Interviewer: The target is a phosphopantetheine-binding protein from Streptomyces.

Target sequence: MQSELDVMEKKIAALWAEALGLDSVAGDEDFFDLGGTSITAIRLLPEIAEEFGVEPSIGVIFDHPTAREMAAALAELGAEAGV

Starting nanobody, numbered sequentially along the chain: DVQLVESGGGSVQAGGSLRLSCAASGKTSSIELMGWFRQAPGKEREGVAAGPVGSDETYYADSVKGRFTVSLDNAENTVYLQMNSLKPEDTALYYCAAFALVIDSGGRRRFRWYWGQGTQVTVSS

A model of the two together, with the target as the first chain:
Amino acid sequence: MQSELDVMEKKIAALWAEALGLDSVAGDEDFFDLGGTSITAIRLLPEIAEEFGVEPSIGVIFDHPTAREMAAALAELGAEAGV
Amino acid sequence: DVQLVESGGGSVQAGGSLRLSCAASGKTSSIELMGWFRQAPGKEREGVAAGPVGSDETYYADSVKGRFTVSLDNAENTVYLQMNSLKPEDTALYYCAAFALVIDSGGRRRFRWYWGQGTQVTVSS
Repeated sequence: MQSELDVMEKKIAALWAEALGLDSVAGDEDFFDLGGTSITAIRLLPEIAEEFGVEPSIGVIFDHPTAREMAAALAELGAEAGV
Repeated sequence: DVQLVESGGGSVQAGGSLRLSCAASGKTSSIELMGWFRQAPGKEREGVAAGPVGSDETYYADSVKGRFTVSLDNAENTVYLQMNSLKPEDTALYYCAAFALVIDSGGRRRFRWYWGQGTQVTVSS
């Protein structure tokens, strides 16, 4: 359902905002355009796995650099918003 | 362009060790991260281990933590995978991968994966 993907998107955006030291991140903003680095991305992988109950590919944030894109990718792995 | 050449694969018995090497050439200064992926027959490719260039931060899949070690030699543009305590389920084609920053024609930052041809690791029980 659209609301589940919207919740996942918001949770991912919140993780990004925290990692980048920003107040908020929009779902279509690119992690690397906002100042993300490969080090920051690697550190987020365990948090994503814990939050969504899946083991994402090492490259997931590099291949899907917006929260909207990543929510869709994680859903294909069987992730749920966990609301 | 980045070219990747793997070596070090082979056959070992369970409990054994292997060390994989991957040398990068071409536009190696654009590489942000190097690592290893693997694909077993009938399965999807999975990430095994990776590290950002210029950092000692590393990532490991849960299935290999404590057994595998990834390391980078920046001077030789070479990534290694030391595989210890090998199990039959580690049998797969292992690919070296590099994630490189590319600036597209619009001036935007993009990342691109470059892949080696793969090296076979077979672990017999």

Designer: Every structure and binding effect here is inferred by computation, and none is measured.

Interviewer: Round one is P52→I. In the binder's CDR2, this proline rests against the target's S38, I39 and I42.

Designer: The variant is predicted to bind worse, and the starting design remains the parent. It has no reliable placement on the target, so contacts cannot explain the result.

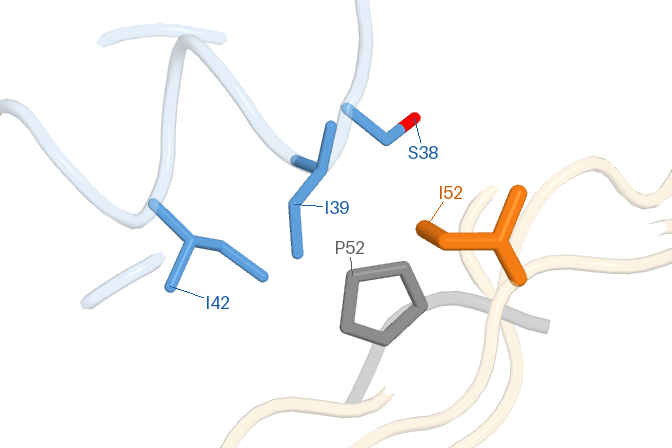
P52→I is shown beside target S38, I39 and I42, with the old side chain gray, the new one orange and target residues blue. Dashes in these pictures mark polar contacts in a single prediction; the text follows the consensus of the predictions, so the two can differ.

Interviewer: What about S55→R/W113→Y? Binder S55 touches target I39, while W113, in CDR3, lies against target G59 and hydrogen-bonds to D63.

Designer: The pair is expected to reduce affinity and is dropped. The pose is uncertain. Arginine may suit hydrophobic I39 poorly, or tyrosine may miss D63.

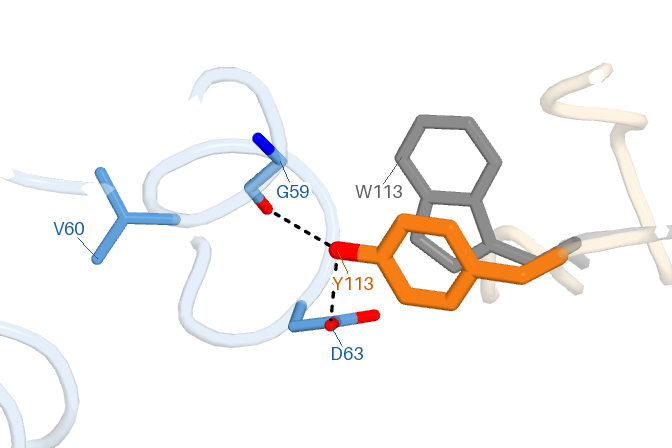
W113→Y appears with target G59, V60 and D63.

Interviewer: Next comes F111→P/W113→R, both in CDR3. F111 leans on target F32, and W113 has its G59 and D63 contacts.

Designer: This design is predicted to bind better and becomes the parent. R113 forms a salt bridge with target D63, and P111 meets target F62. Binder E32, F99 and L101 also gain contacts with target F62, G59 and F32, respectively. Charge pairing and a reshaped loop probably help, though their shares cannot be separated.

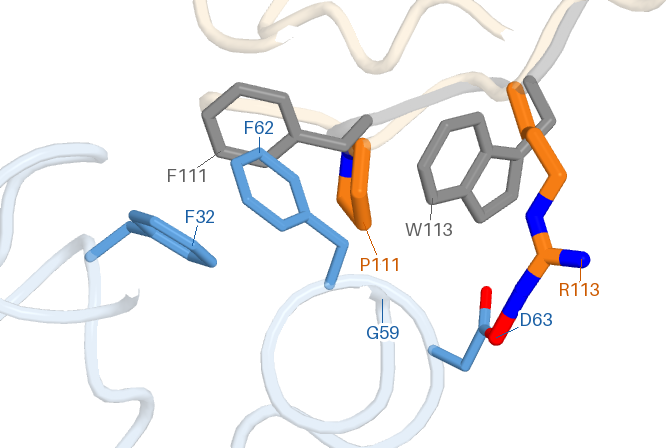
W113→R and F111→P are drawn with target F32, G59, F62 and D63.

Interviewer: Round four tries G106→S/R113→W. In CDR3, G106 has no lasting target contact, while R113 pairs with D63.

Designer: It is expected to be a much weaker binder, so the parent stays. No dependable pose emerges. Tryptophan cannot form a salt bridge, and losing glycine might also strain the loop.

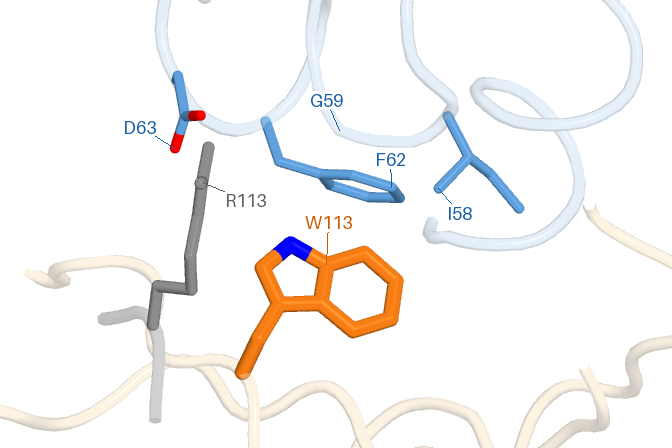
R113→W is shown near target I58, G59, F62 and D63.

Interviewer: And E32→P/R113→I? Binder E32, in CDR1, touches target F62 and hydrogen-bonds through its backbone to S38. R113 holds D63.

Designer: By the model, this one is less likely to bind, and it is set aside. Its placement is unresolved, but proline lacks a backbone NH and isoleucine lacks a charge, so both polar links may be at risk.

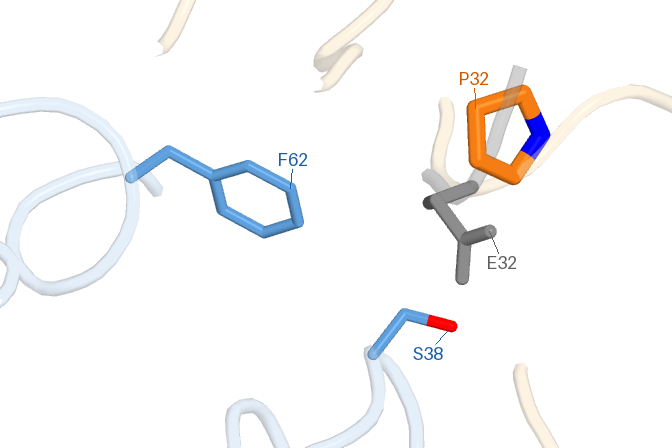
E32→P is shown with target S38 and F62, the variant laid onto the earlier design's pose.

Interviewer: Then F99→I/R108→H, in CDR3. F99 covers target G59 and F62, and R108 only grazes target D33.

Designer: The result is predicted to bind worse, leaving the parent unchanged. The geometry is unclear, though isoleucine may cover that patch less well than a flat ring.

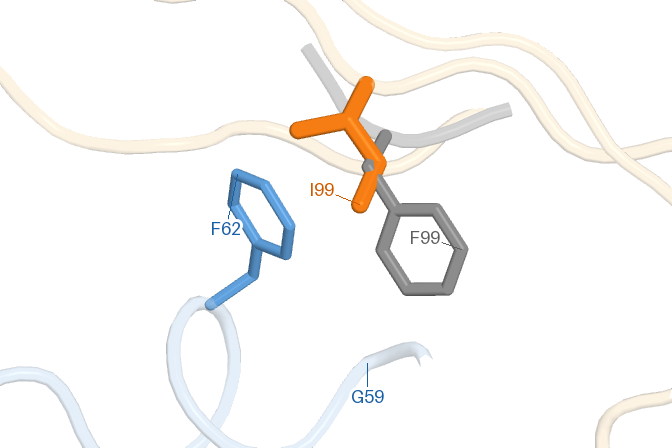
F99→I appears beside target G59 and F62.

Interviewer: How does F99→A/P111→F fare? Both of these binder residues touch target F62, and F99 also reaches G59.

Designer: It is expected to reduce affinity sharply and is discarded. With no trustworthy pose, I can only suggest that alanine leaves a gap, or that the loop loses a shape that proline favors.

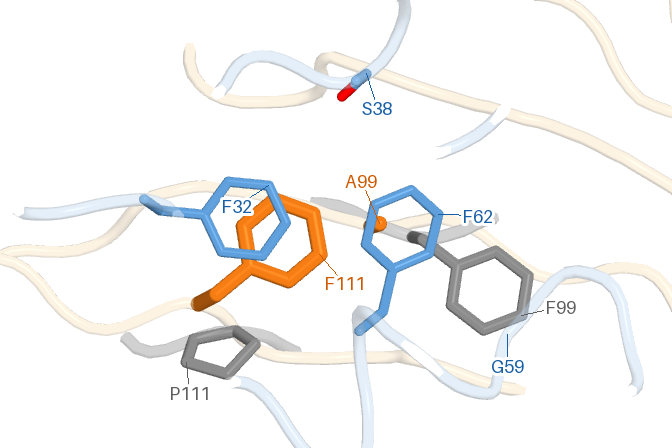
P111→F and F99→A are drawn with target F32, S38, G59 and F62.

Interviewer: Round eight is L33→F/R109→Y. Binder L33, in CDR1, contacts target I42 and F62, while R109, in CDR3, brushes target F32.

Designer: A weaker binder is expected, so neither substitution is kept. The model finds no convincing arrangement. A ring may crowd the space leucine fills, but tyrosine could also be responsible.

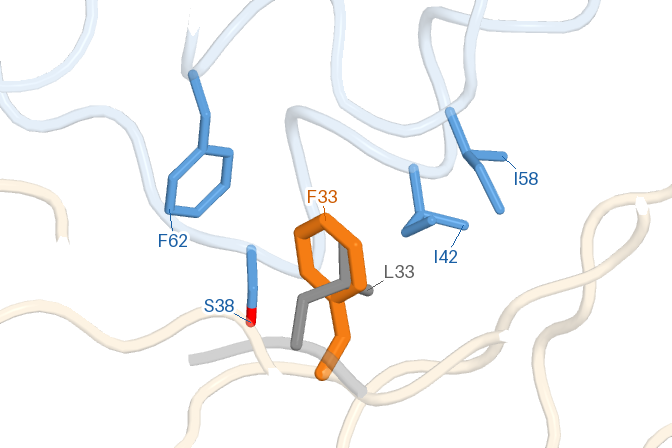
L33→F is shown among target S38, I42, I58 and F62.

Interviewer: What happens with R108→G/R113→L? These binder arginines lightly touch target D33 and pair with target D63, respectively.

Designer: The variant is less likely to bind, by the model, and the parent stands. The pose is doubtful, but removing positive charges beside acidic residues is a plausible cost.

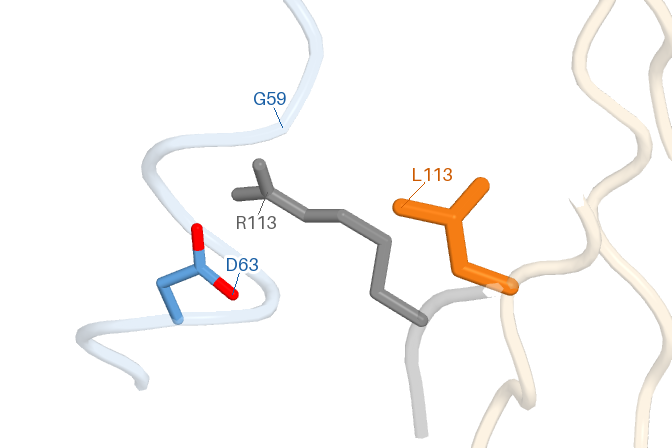
R113→L appears with target G59 and D63.

Interviewer: Now E32→Q/F99→M. Binder E32 meets target S38 and F62, and F99 lies over G59 and F62.

Designer: This pair is predicted to bind far worse and is left behind. It yields no clear pose. Both changes look mild, yet one removes a charge and the other trades a rigid ring for a flexible chain, and either could matter.

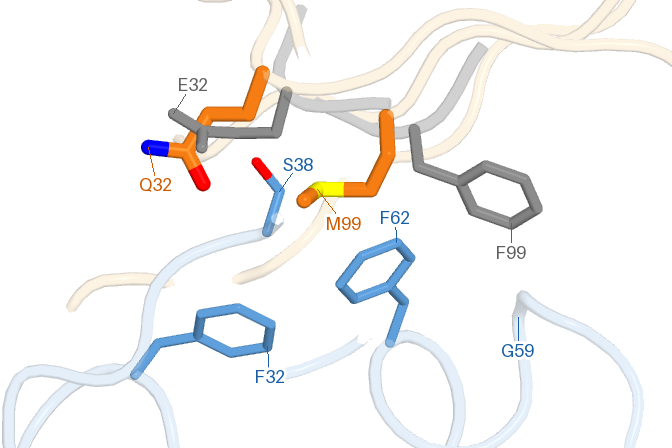
F99→M and E32→Q are shown with target F32, S38, G59 and F62.

Interviewer: And Y59→T/F99→I? Binder Y59, in CDR2, spans target I42, L45 and I58, while F99 sits on G59 and F62.

Designer: A large drop in affinity is expected, so the parent is retained. Placement is again uncertain. F99→I did less harm alongside R108→H, which hints that threonine is too short to replace Y59, though the different partners blur that comparison.

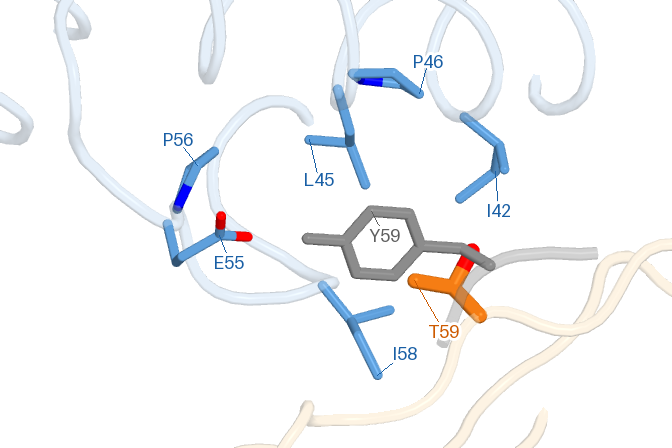
Y59→T is drawn with target I42, L45, P46, E55, P56 and I58.

Interviewer: Round twelve is R113→F alone, at the binder's salt bridge to target D63.

Designer: It is predicted to bind much worse and is rejected. Although no reliable pose appears, this substitution isolates the position. Every uncharged replacement for R113 has come with a predicted loss, which suggests that the charge pair matters.

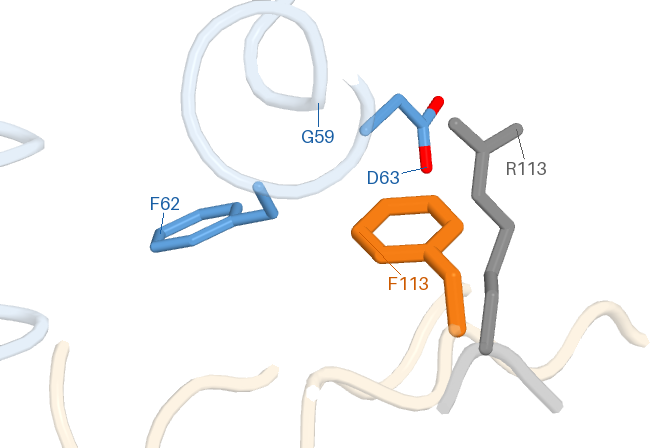
R113→F is shown near target G59, F62 and D63.

Interviewer: What of E32→P/S55→V? Binder E32 touches target F62 and has its backbone bond to S38, and S55 lies next to I39.

Designer: By the model, it is far less likely to bind, and the parent carries on. The binder's position is undefined. Proline could disturb CDR1, but it has never been tried there without a second change.

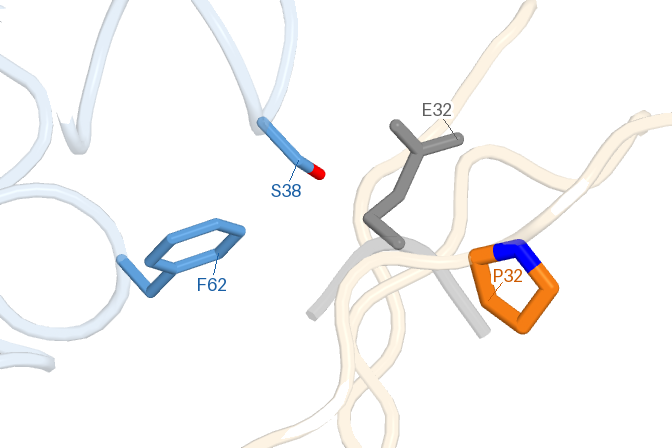
E32→P appears alongside target S38 and F62.

Interviewer: Next is P52→Q, where the binder's proline nestles against target S38, I39 and I42.

Designer: That is expected to reduce affinity, so proline stays. There is no firm pose to inspect, but a polar amide is probably a poor match for the isoleucines.

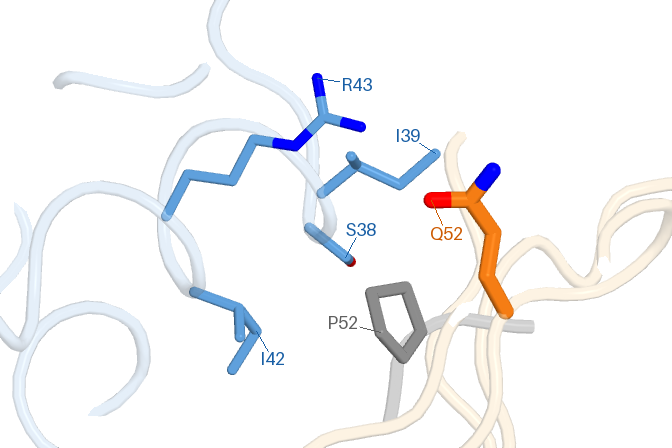
P52→Q is drawn with target S38, I39, I42 and R43.

Interviewer: Round fifteen returns to P52→I, at those same contacts, now with P111 and R113 in the parent.

Designer: This time it is predicted to bind better, and it becomes the parent. The pose shifts, with I52 against target I39 and I42. Binder E32 now touches S38 and I39 and hydrogen-bonds to the backbone of S38, giving up the bond from its own backbone. Both E32 and L33 leave target F62. Isoleucine plausibly suits this hydrophobic patch, but given round one, the benefit seems to depend on the altered CDR3.

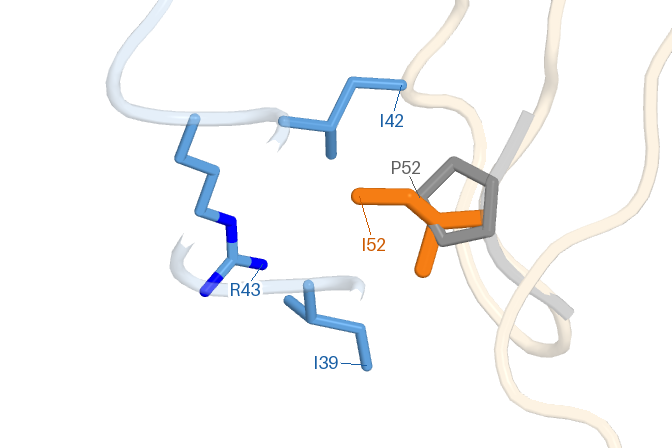
P52→I is shown with target I39, I42 and R43, the old binder laid onto the new pose.

Interviewer: Then A50→V/L101→P. Binder A50, in CDR2, touches target I58, while L101, in CDR3, now has no consistent target contact.

Designer: Together they are expected to enhance affinity, and both enter the parent. V50 reaches target I42 as well as I58, while binder framework residue F37 loses I58. P101 makes no stable contact. Valine may fill the hydrophobic space better and proline may stiffen the loop, but neither is tested alone.

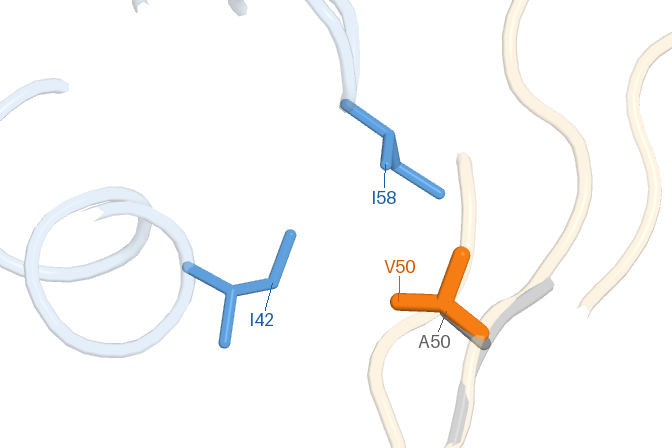
A50→V appears beside target I42 and I58.

Interviewer: And V50→A/P111→F? Binder V50 sits against target I42 and I58, and P111 against target F32 and F62.

Designer: That is expected to be a far weaker binder, so the parent is kept. A50 scarcely reaches either isoleucine. F111 touches target F32, S38 and F62, but binder R108 loses its packing against target D33, and R110 against F32. Looser packing at position 50 and a displaced CDR3 could both contribute.

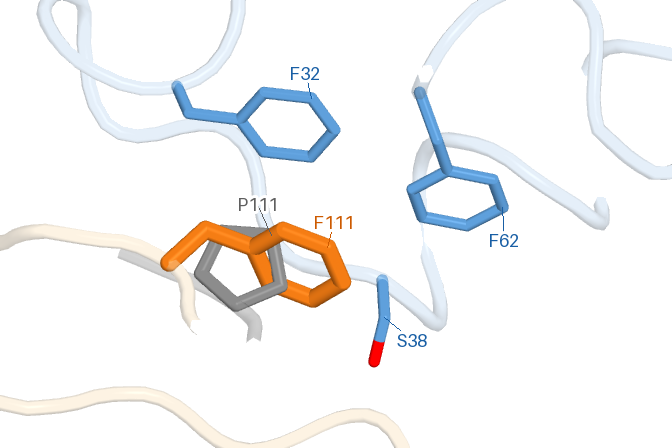
P111→F is shown with target F32, S38 and F62.

Interviewer: Which design comes out best overall?

Designer: The one from round sixteen, carrying A50→V/P52→I/L101→P/F111→P/W113→R. It is predicted to bind far better than the start, with moderate confidence in the modelled interface.

Final sequence: DVQLVESGGGSVQAGGSLRLSCAASGKTSSIELMGWFRQAPGKEREGVAVGIVGSDETYYADSVKGRFTVSLDNAENTVYLQMNSLKPEDTALYYCAAFAPVIDSGGRRRPRRYWGQGTQVTVSS

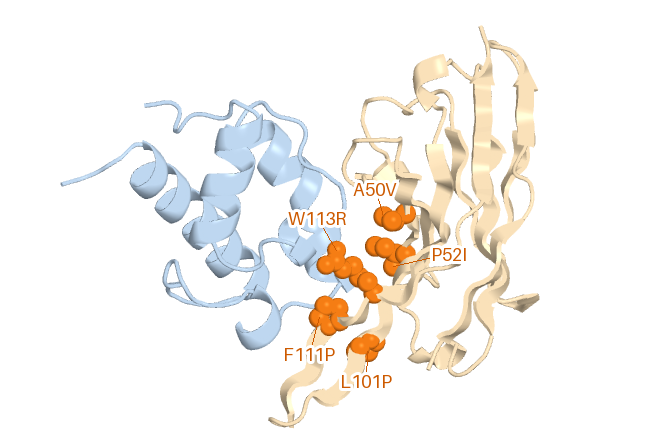
The whole final complex is shown with the target pale blue, the binder pale orange and the side chains that differ from the start as orange spheres.

Interviewer: So what does this target want from a binder?

Designer: The predictions favor hydrophobic packing flanked by complementary charges. The target's I39, I42 and I58 are best covered by aliphatic side chains, here binder L33, V50 and I52, with aromatic Y59 alongside on I42, R43 and P46. Target F62 is met by the ring of binder F99 and by compact P111, which also touches target F32.

Among the charges, the best support is for binder R113 pairing with target D63. In the final model, binder R108 also pairs with target D33, R110 with D30 and D33, and E57 with R43, while binder E32 hydrogen-bonds to target S38.

The predictions argue against an uncharged residue at binder position 113 or glutamine at 52. More tentatively, since these came in pairs, they disfavor losing the rings at 99 and 59, shrinking V50, placing proline at 32, or putting phenylalanine at 33 or 111. They also favor judging each substitution in context, since isoleucine at 52 is predicted to help only after CDR3 has changed.